# Reshaping an antibody interface on a CPCC family protein

The starting design was an antibody Fv, made of heavy-chain (HC) and light-chain (LC) variable domains, set against a CPCC family cysteine-rich protein from Negativicutes.

Target sequence: MVENNEILVPCPCCGEGKVESGHQYDVCMVCHWEDDPLQFEHPDYKGGANQMSLNEAREAHKRGEKTK

Starting design: VH: QVQLVQSGAEVKKPGASVKVSCKASGYTFTDSLIHWVRQAPGQRLEWMGDISPASGYTGYNQKFKGRVTITRDTSASTAYMELSSLRSEDTAVYYCARQDIVRIDSWGQGTLVTVSS VL: DIVMTQSPLSLPVTPGEPASISCRSRQSLLRSNGNNRLAWYLQKPGQSPQLLIYKGSNRFSGVPDRFSGSGSGTDFTLKISRVEAEDVGVYYCFQTFTGSRTFGGGTKLEIK

Backbone model:
């Protein structure tokens, strides 16, 4: 079997989980953030794939709170 | 090897709740998502929701909003799915499944829940 | 939710012959990096589902070469080049494009 060759990068929300590079809407296995390219490029934008903005989610994660 | 072992079959009356467990082994429990999927007799597979065991955060299929609760116990490497206000239409086999980065690649053996009036 | 439609619903096949199963989605499953958020599962009689294909065309570890996935966007096909008795069961497509995943209705492959 050929393993996939995905390039993995830290989750933009928590930095602990891994997602595929390129902000392709992967759900982080650690913080459950969905890696929406619009919310990545506009980190205060709410209502993309996630109800919270990326900056809100980053702060919620630091406090141990739900990020969605 | 990744292994997901689910609790045994349940028989319930309408209006009751059921809680199915899913014990994971063969990998680091907090490095994957756990999904819950059900299959009524003769019907297609139906996604119910998922959980990140690391954070405990969940996502749900809106069809089940308010009736399904997914939780986990990291010290036991176990995820749980609880479905409340059971109806006869909830008679199904309930599966847990592990997702790595991009794919759901391992499934539990299934738990038959029968809701009989 | 993204509606996923499979055809045919039932597929009787003579052993050794090819089989082709179609899955259509109401909206594109293609991400900007060229990956399709579409997987194929086989559920053999009395068993849990098992992964065959992910990202539209990537064969999962241990899946025989006779299985292949193709298509992009809204139209996907699972092909079995030479059906064997062990291939009987129900095949499901499954989308992971949105957070609320959905399965196709299934295609039951039978030996005739």
């Amino acid at each position: 079997m050929v393993e996939n060759n995905e390039i993995l990068v830290p989750c933009p929300c928590c930095g602990e989980g891994k997602v595929e590079s390129g902000h392709q809407y992967d759900v982080c296995m650690v913080c459950h953030w969905e890696d929406d390219p619009l919310q990545f490029e506009h980190p205060d934008y709410k209502g993309g794939a996630n109800q919270m903005s990326l900056n809100e989610a980053r702060e919620a994660h630091k406090r141990g709170e739900k990020t969605k | 090897q990744v292994q997901l072992v689910q609790s045994g079959a349940e028989v319930k009356k309408p209006g009751a709740s059921v809680k199915v467990s899913c014990k994971a082994s063969g990998y680091t429990f907090t490095d994957s998502l756990i999904h819950w999927v059900r299959q009524a007799p003769g019907q297609r597979l139906e996604w119910m929701g998922d959980i990140s065991p690391a954070s405990g955060y969940t996502g749900y299929n809106q069809k089940f909003k308010g009736r399904v609760t997914i939780t986990r116990d990291t010290s036991a490497s176990t995820a749980y799915m609880e479905l409340s206000s059971l109806r006869s239409e909830d008679t199904a086999v309930y599966y847990c499944a592990r997702q790595d980065i991009v794919r759901i690649d391992s499934w539990g053996q299934g738990t038959l829940v029968t809701v009989s009036s | 939710d993204i509606v996923m439609t499979q055809s045919p619903l039932s597929l009787p096949v003579t052993p050794g012959e090819p089989a082709s199963i179609s899955c259509r989605s109401r909206q594109s499953l293609l991400r900007s990096n060229g990956n399709n958020r579409l997987a194929w599962y086989l559920q053999k009689p009395g068993q849990s589902p098992q992964l065959l294909i992910y990202k539209g065309s990537n064969r999962f570890s241990g899946v025989p070469d006779r299985f292949s996935g193709s298509g992009s966007g809204t139209d996907f096909t699972l092909k079995i080049s030479r059906v064997e008795a062990e291939d009987v069961g129900v095949y499901y497509c499954f989308q992971t494009f949105t957070g609320s995943r959905t399965f196709g209705g299934g295609t039951k492959l039978e030996i005739k």

All structures and outcomes described here were computed, and none was measured. Numbering runs sequentially along each chain; binder residues carry HC or LC, and unprefixed residues belong to the target.

HC Leu33 lay against Val27 and Met29, while CDR-H2 followed the stretch from Met29 to His32 and reached Glu65 and Lys66. In CDR-H3, HC Ile101 rested on Leu8, Lys18 and Met29. CDR-L1 gathered around Gln24, with LC Arg37 forming salt bridges to Glu20 and Asp26. Each trial was compared with the working design, the best so far.

## CDR-H3 and CDR-H2

Trial 1 tested HC R103K, which was predicted to be affinity-neutral. HC Arg103 had formed a salt bridge with Glu3, whereas the lysine found no lasting partner, and HC Ser55 gained a backbone hydrogen bond to Val30. The salt bridge was apparently dispensable. The working design kept its arginine.

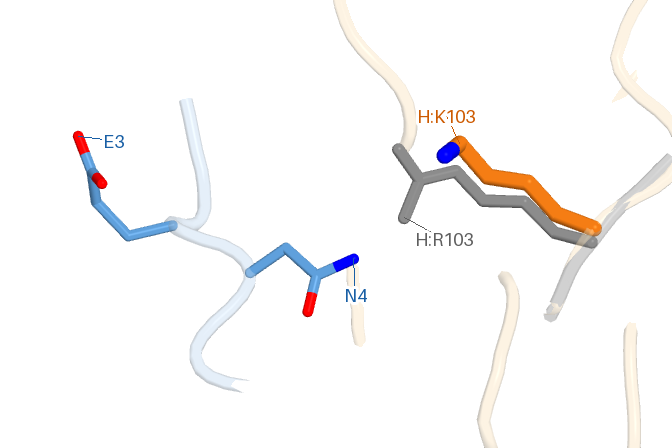
HC R103K near Glu3 and Asn4, with the old side chain gray, the new one orange and target residues blue. In every panel, a dashed line is a polar contact in that particular model; the text follows the consensus of the predictions, so the two can differ.

Trial 2 made three swaps, HC L33M, S52V and Y57M, and the outcome was a steep decline in predicted binding. The variant could not be placed reliably on the target. Valine lacks the hydroxyl that HC Ser52 had offered to the Met29 and Val30 backbone, but the contacts of HC Leu33 and HC Tyr57 were also at stake, so no single swap could be blamed.

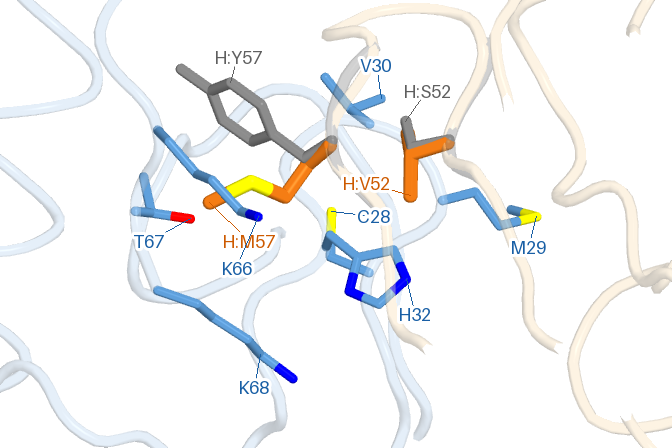
HC Y57M and S52V, overlaid on the earlier pose, near Cys28 to Val30, His32 and Lys66 to Lys68.

Once HC Y57R was in the sequence in trial 3, predicted affinity was far lower. No dependable pose emerged. HC Tyr57 had lain against Cys31, His32, Glu65 and Lys66, hydrogen bonding to the backbone of the last two. A flexible, positive side chain probably suited this surface poorly, especially beside Lys66.

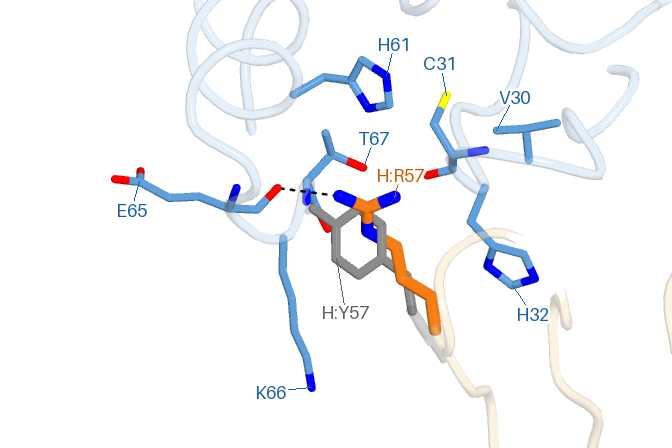
HC Y57R near Val30 to His32, His61 and Glu65 to Thr67.

## CDR-L1 and the Gln24 patch

In trial 4, the binder with HC R103K, LC R31N and LC T98G was predicted to outbind the working design. LC Asn31 kept the arginine's packing on Gln24 and Tyr25, but hydrogen bonded to Gln24's side chain instead of its backbone. LC Gly98 grazed Tyr25, Glu34 and Ala49, where threonine had made no steady contact, and HC Lys103 only brushed Val2.

Nearby, LC Asn35 replaced LC Ser32 as a partner for Gln24, and LC Phe97 settled against Tyr25. Since HC R103K alone had been neutral, the light-chain swaps were the likelier cause. All three were carried forward.

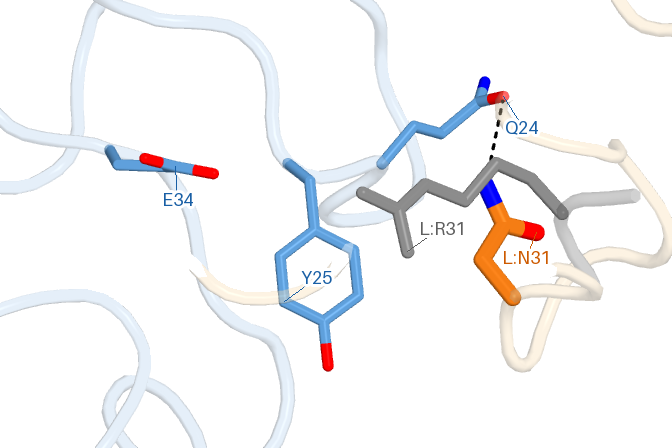
LC R31N near Gln24, Tyr25 and Glu34.

Carrying LC N31L, the trial 5 binder improved in predicted binding and became the working design. Leucine gave up the asparagine's hydrogen bond but still lay against Gln24 and Tyr25. LC Asn33 gained a hydrogen bond to Gln24, and LC Arg37 packed against it. This position seemed to benefit more from nonpolar contact beside the tyrosine ring than from a polar group of its own.

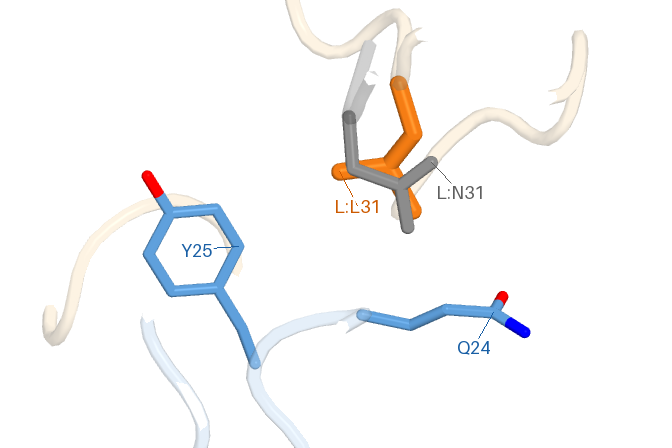
LC N31L beside Gln24 and Tyr25.

Modelling placed trial 6, with HC D31V, HC L33M and LC N33D, far below the working design. Its pose was uncertain. HC Asp31 had only grazed Met29, but HC Leu33 had covered Val27 and Met29, and LC Asn33 had bonded to Gln24. HC L33M also featured in trial 2, making it a suspect, though it was never tested alone.

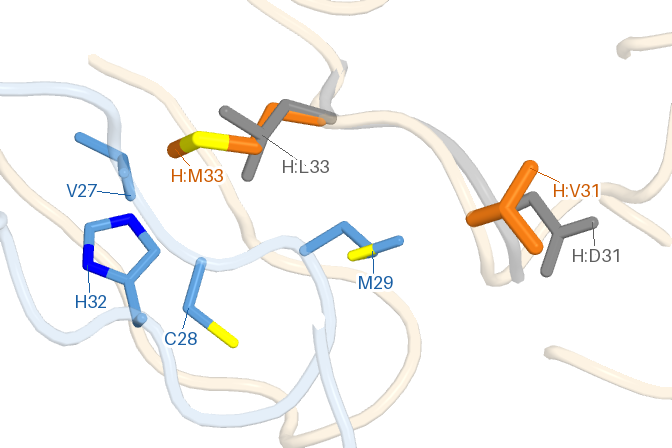
HC L33M and D31V, overlaid on the earlier pose, near Val27 to Met29 and His32.

Trial 7 introduced LC R37Q, predicted to be strongly affinity-reducing. Glutamine preserved the hydrogen bond to the Gln24 backbone but lost the salt bridge to Asp26 and the packing on Gln24 and Tyr25. Arginine's reach and charge together probably made it a good match for this acidic site.

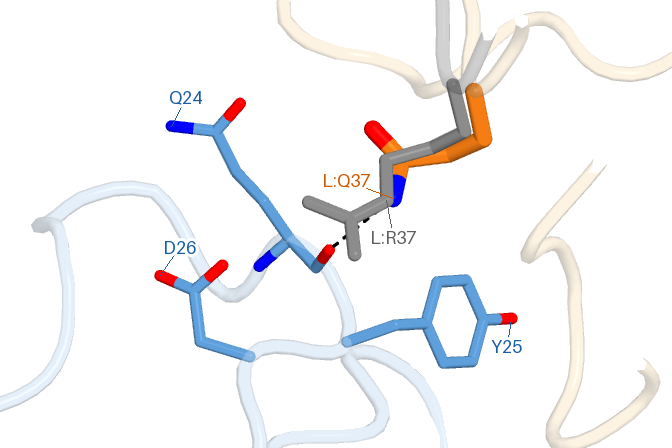
LC R37Q near Gln24, Tyr25 and Asp26.

## Around His32 and the target's N-terminus

Trial 8 combined HC P53V, Y57F and D105N, with essentially no change in predicted binding. HC Phe57 covered the same residues as tyrosine without its hydrogen bond to the Glu65 backbone, suggesting that packing mattered more than the hydroxyl. HC Val53 grazed Met29 as proline had, and HC Asn105 lost a faint contact with Met1. None was retained.

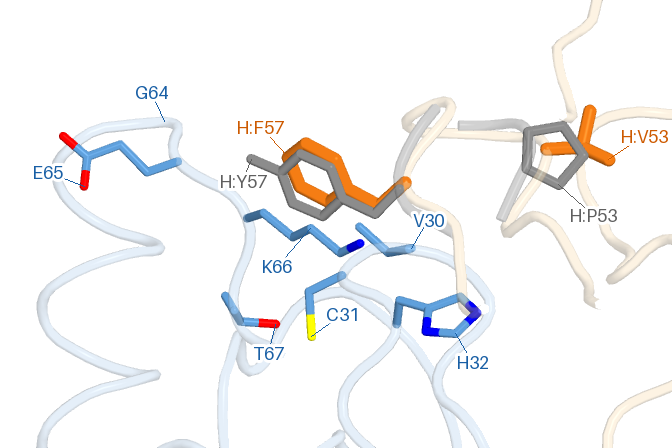
HC Y57F and P53V near Val30 to His32 and Gly64 to Thr67.

With HC D100L in place in trial 9, expected affinity was about the same. The aspartate's hydrogen bond to the Met1 backbone disappeared, and leucine found no stable contact. HC Lys103 gained a salt bridge to Glu6, which may have offset the loss. The aspartate stayed.

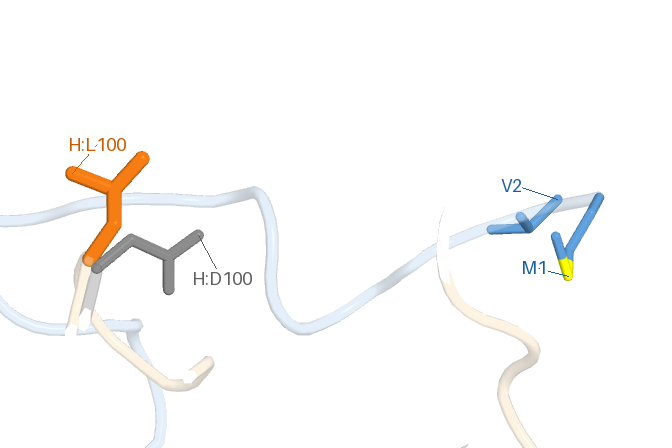
HC D100L near Met1 and Val2.

The trial 10 binder, with HC G59H, HC V102Y and LC L31H, was predicted to underperform the working design by a wide margin. It had no trustworthy pose. HC Gly59 had sat at the edge of His32, HC Val102 against Val2, Glu6 and Glu20, and LC Leu31 against Gln24 and Tyr25. Each swap introduced a ring, so crowding was plausible, though at which site remained unclear.

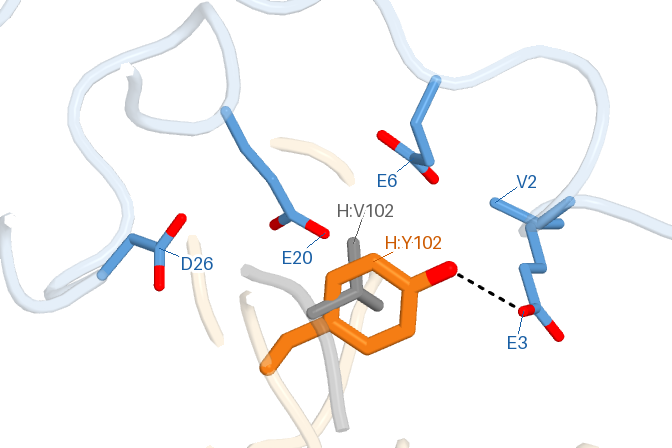
HC V102Y near Val2, Glu3, Glu6, Glu20 and Asp26.

Bearing HC D50T, HC S55A and LC R37K, the trial 11 binder was severely impaired in predicted binding. No convincing placement was found. The swaps altered the hydrogen-bond partners of His32, the Val30 backbone and the Gln24 backbone at once. Lysine kept the charge facing Asp26, but whether it alone could replace arginine was left unanswered.

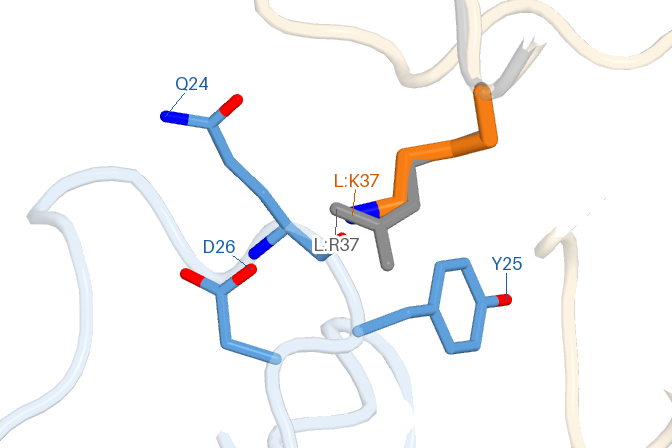
LC R37K, overlaid on the earlier pose, near Gln24, Tyr25 and Asp26.

In trial 12, HC G59T came out far below the working design in predicted affinity. Threonine added a hydrogen bond to His32 and contact with Lys68. However, HC Asp50 stopped packing on His32, and HC Ser52 lost its packing on Met29 and shifted its hydrogen bond from the Cys28 backbone to that of Met29. Glycine probably left room for these neighbours to seat well, a reading consistent with trial 10.

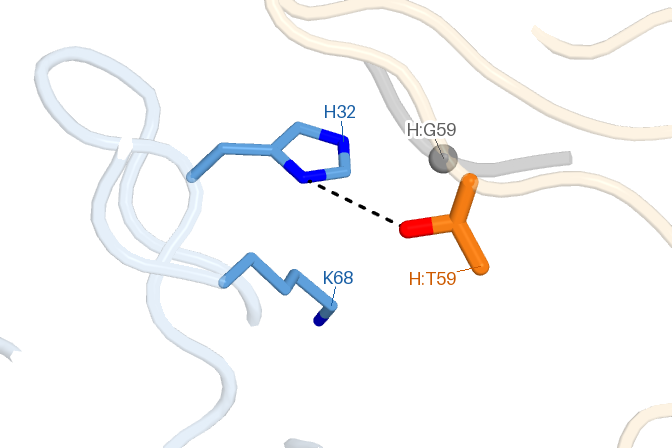
HC G59T near His32 and Lys68.

## CDR-H2 and the length of CDR-H3

Trial 13 brought together HC Y57I, HC Q99N and LC Y54S, a set predicted to be affinity-enhancing. HC Ile57 kept contact with Cys31, His32 and Lys66 while releasing Glu65. HC residue 99 had no steady contact before or after, and the framework swap at LC 54 removed glancing contacts with Glu3 and Glu6.

Glu6 exchanged LC Lys55 for HC Lys103 as its salt-bridge partner. HC Asp100 gained contact with Val2, though it also came near the like charge of Glu6. These shifts did not clearly explain the gain or single out a swap. All three entered the working design.

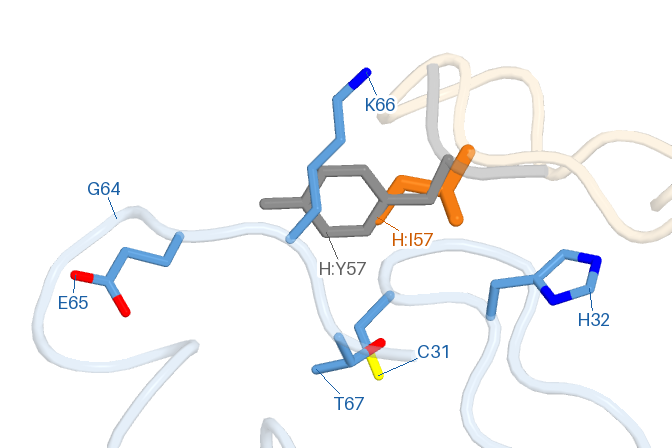
HC Y57I near Cys31, His32 and Gly64 to Thr67.

Trial 14 made the swap HC D105Y, and predicted binding fell sharply. HC Asp105 had by then been hydrogen bonding to the Met1 backbone, and the variant had no reliable pose. Because asparagine was tolerated in trial 8, albeit in an earlier background, tyrosine's bulk was a likelier problem than the missing charge.

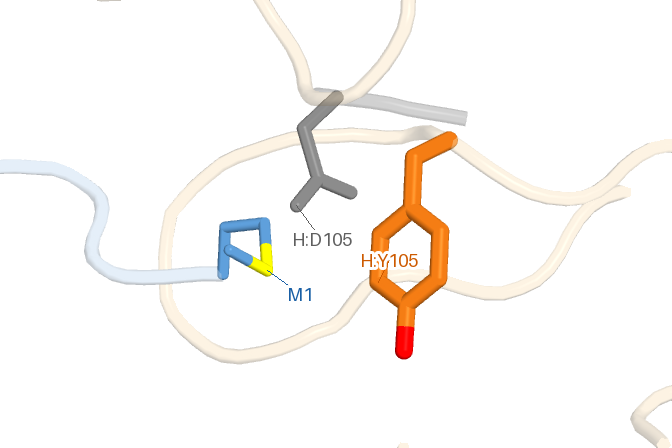
HC D105Y beside Met1.

Once HC P53A, HC V102R and LC G98T were introduced in trial 15, computed affinity was much lower. HC Arg102 reached Asn5 and Leu8, bonded to the Glu6 backbone and formed a salt bridge with Glu20. Yet HC Asp100 lost its hold on Met1 and its bond to the Val2 backbone. HC Ala53 no longer touched Met29, and LC Thr98 kept only glycine's faint contact with Glu34. The arginine may have displaced the target's N-terminus, but its effect was not isolated.

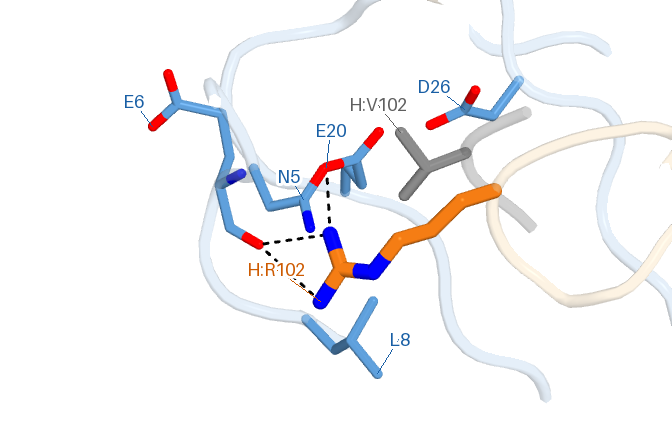
HC V102R near Asn5, Glu6, Leu8, Glu20 and Asp26.

In trial 16, the binder with HC D50F was predicted to fall well short of the working design. Its position on the target was unresolved. HC Asp50 had both packed against His32 and hydrogen bonded to it; phenylalanine could not supply that bond and was probably too large for the site.

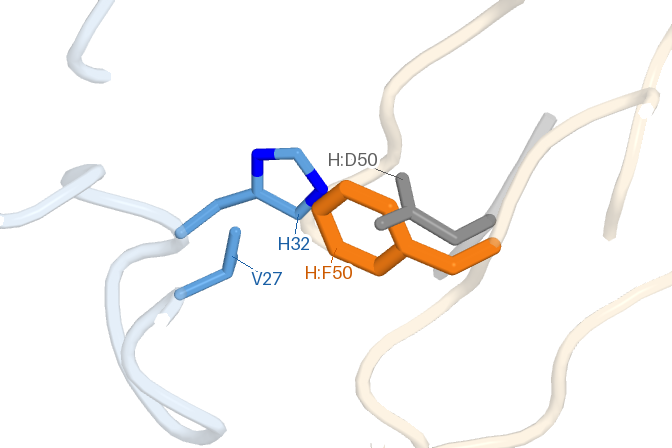
HC D50F, overlaid on the earlier pose, near Val27 and His32.

## What the target wants from a binder

The best design came from trial 13. It carried HC Y57I, Q99N and R103K with LC R31L, Y54S and T98G, had a confidently modelled interface, and was predicted to bind far better than the start.

Final design: VH: QVQLVQSGAEVKKPGASVKVSCKASGYTFTDSLIHWVRQAPGQRLEWMGDISPASGITGYNQKFKGRVTITRDTSASTAYMELSSLRSEDTAVYYCARNDIVKIDSWGQGTLVTVSS VL: DIVMTQSPLSLPVTPGEPASISCRSRQSLLLSNGNNRLAWYLQKPGQSPQLLISKGSNRFSGVPDRFSGSGSGTDFTLKISRVEAEDVGVYYCFQTFGGSRTFGGGTKLEIK

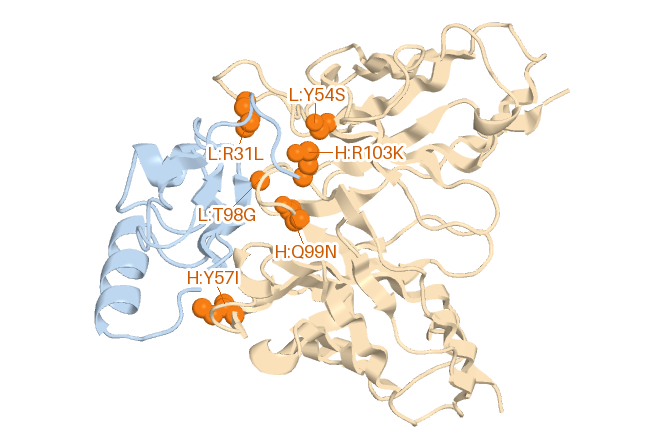
The final complex, with the target pale blue, the binder pale orange and side chains differing from the start as orange spheres.

At the Gln24 to Asp26 patch, the predictions favored leucine at LC 31 for packing and arginine at LC 37 for packing and a salt bridge. At His32, they favored aspartate at HC 50, glycine at HC 59, and an uncharged packing residue at HC 57, where isoleucine, tyrosine and phenylalanine all appeared workable.

The favored design also covered Met29 with HC Leu33 and HC Ile101, met the backbone of Cys28 and Val30 with HC Ser52 and HC Ser55, and kept compact residues at HC 102 and LC 98. None of these was tested alone.

The predictions argued against arginine at HC 57, glutamine at LC 37 and added bulk at HC 50, 59 or 105. Extra polar contacts did not ensure a better prediction, particularly when established contacts were lost alongside them.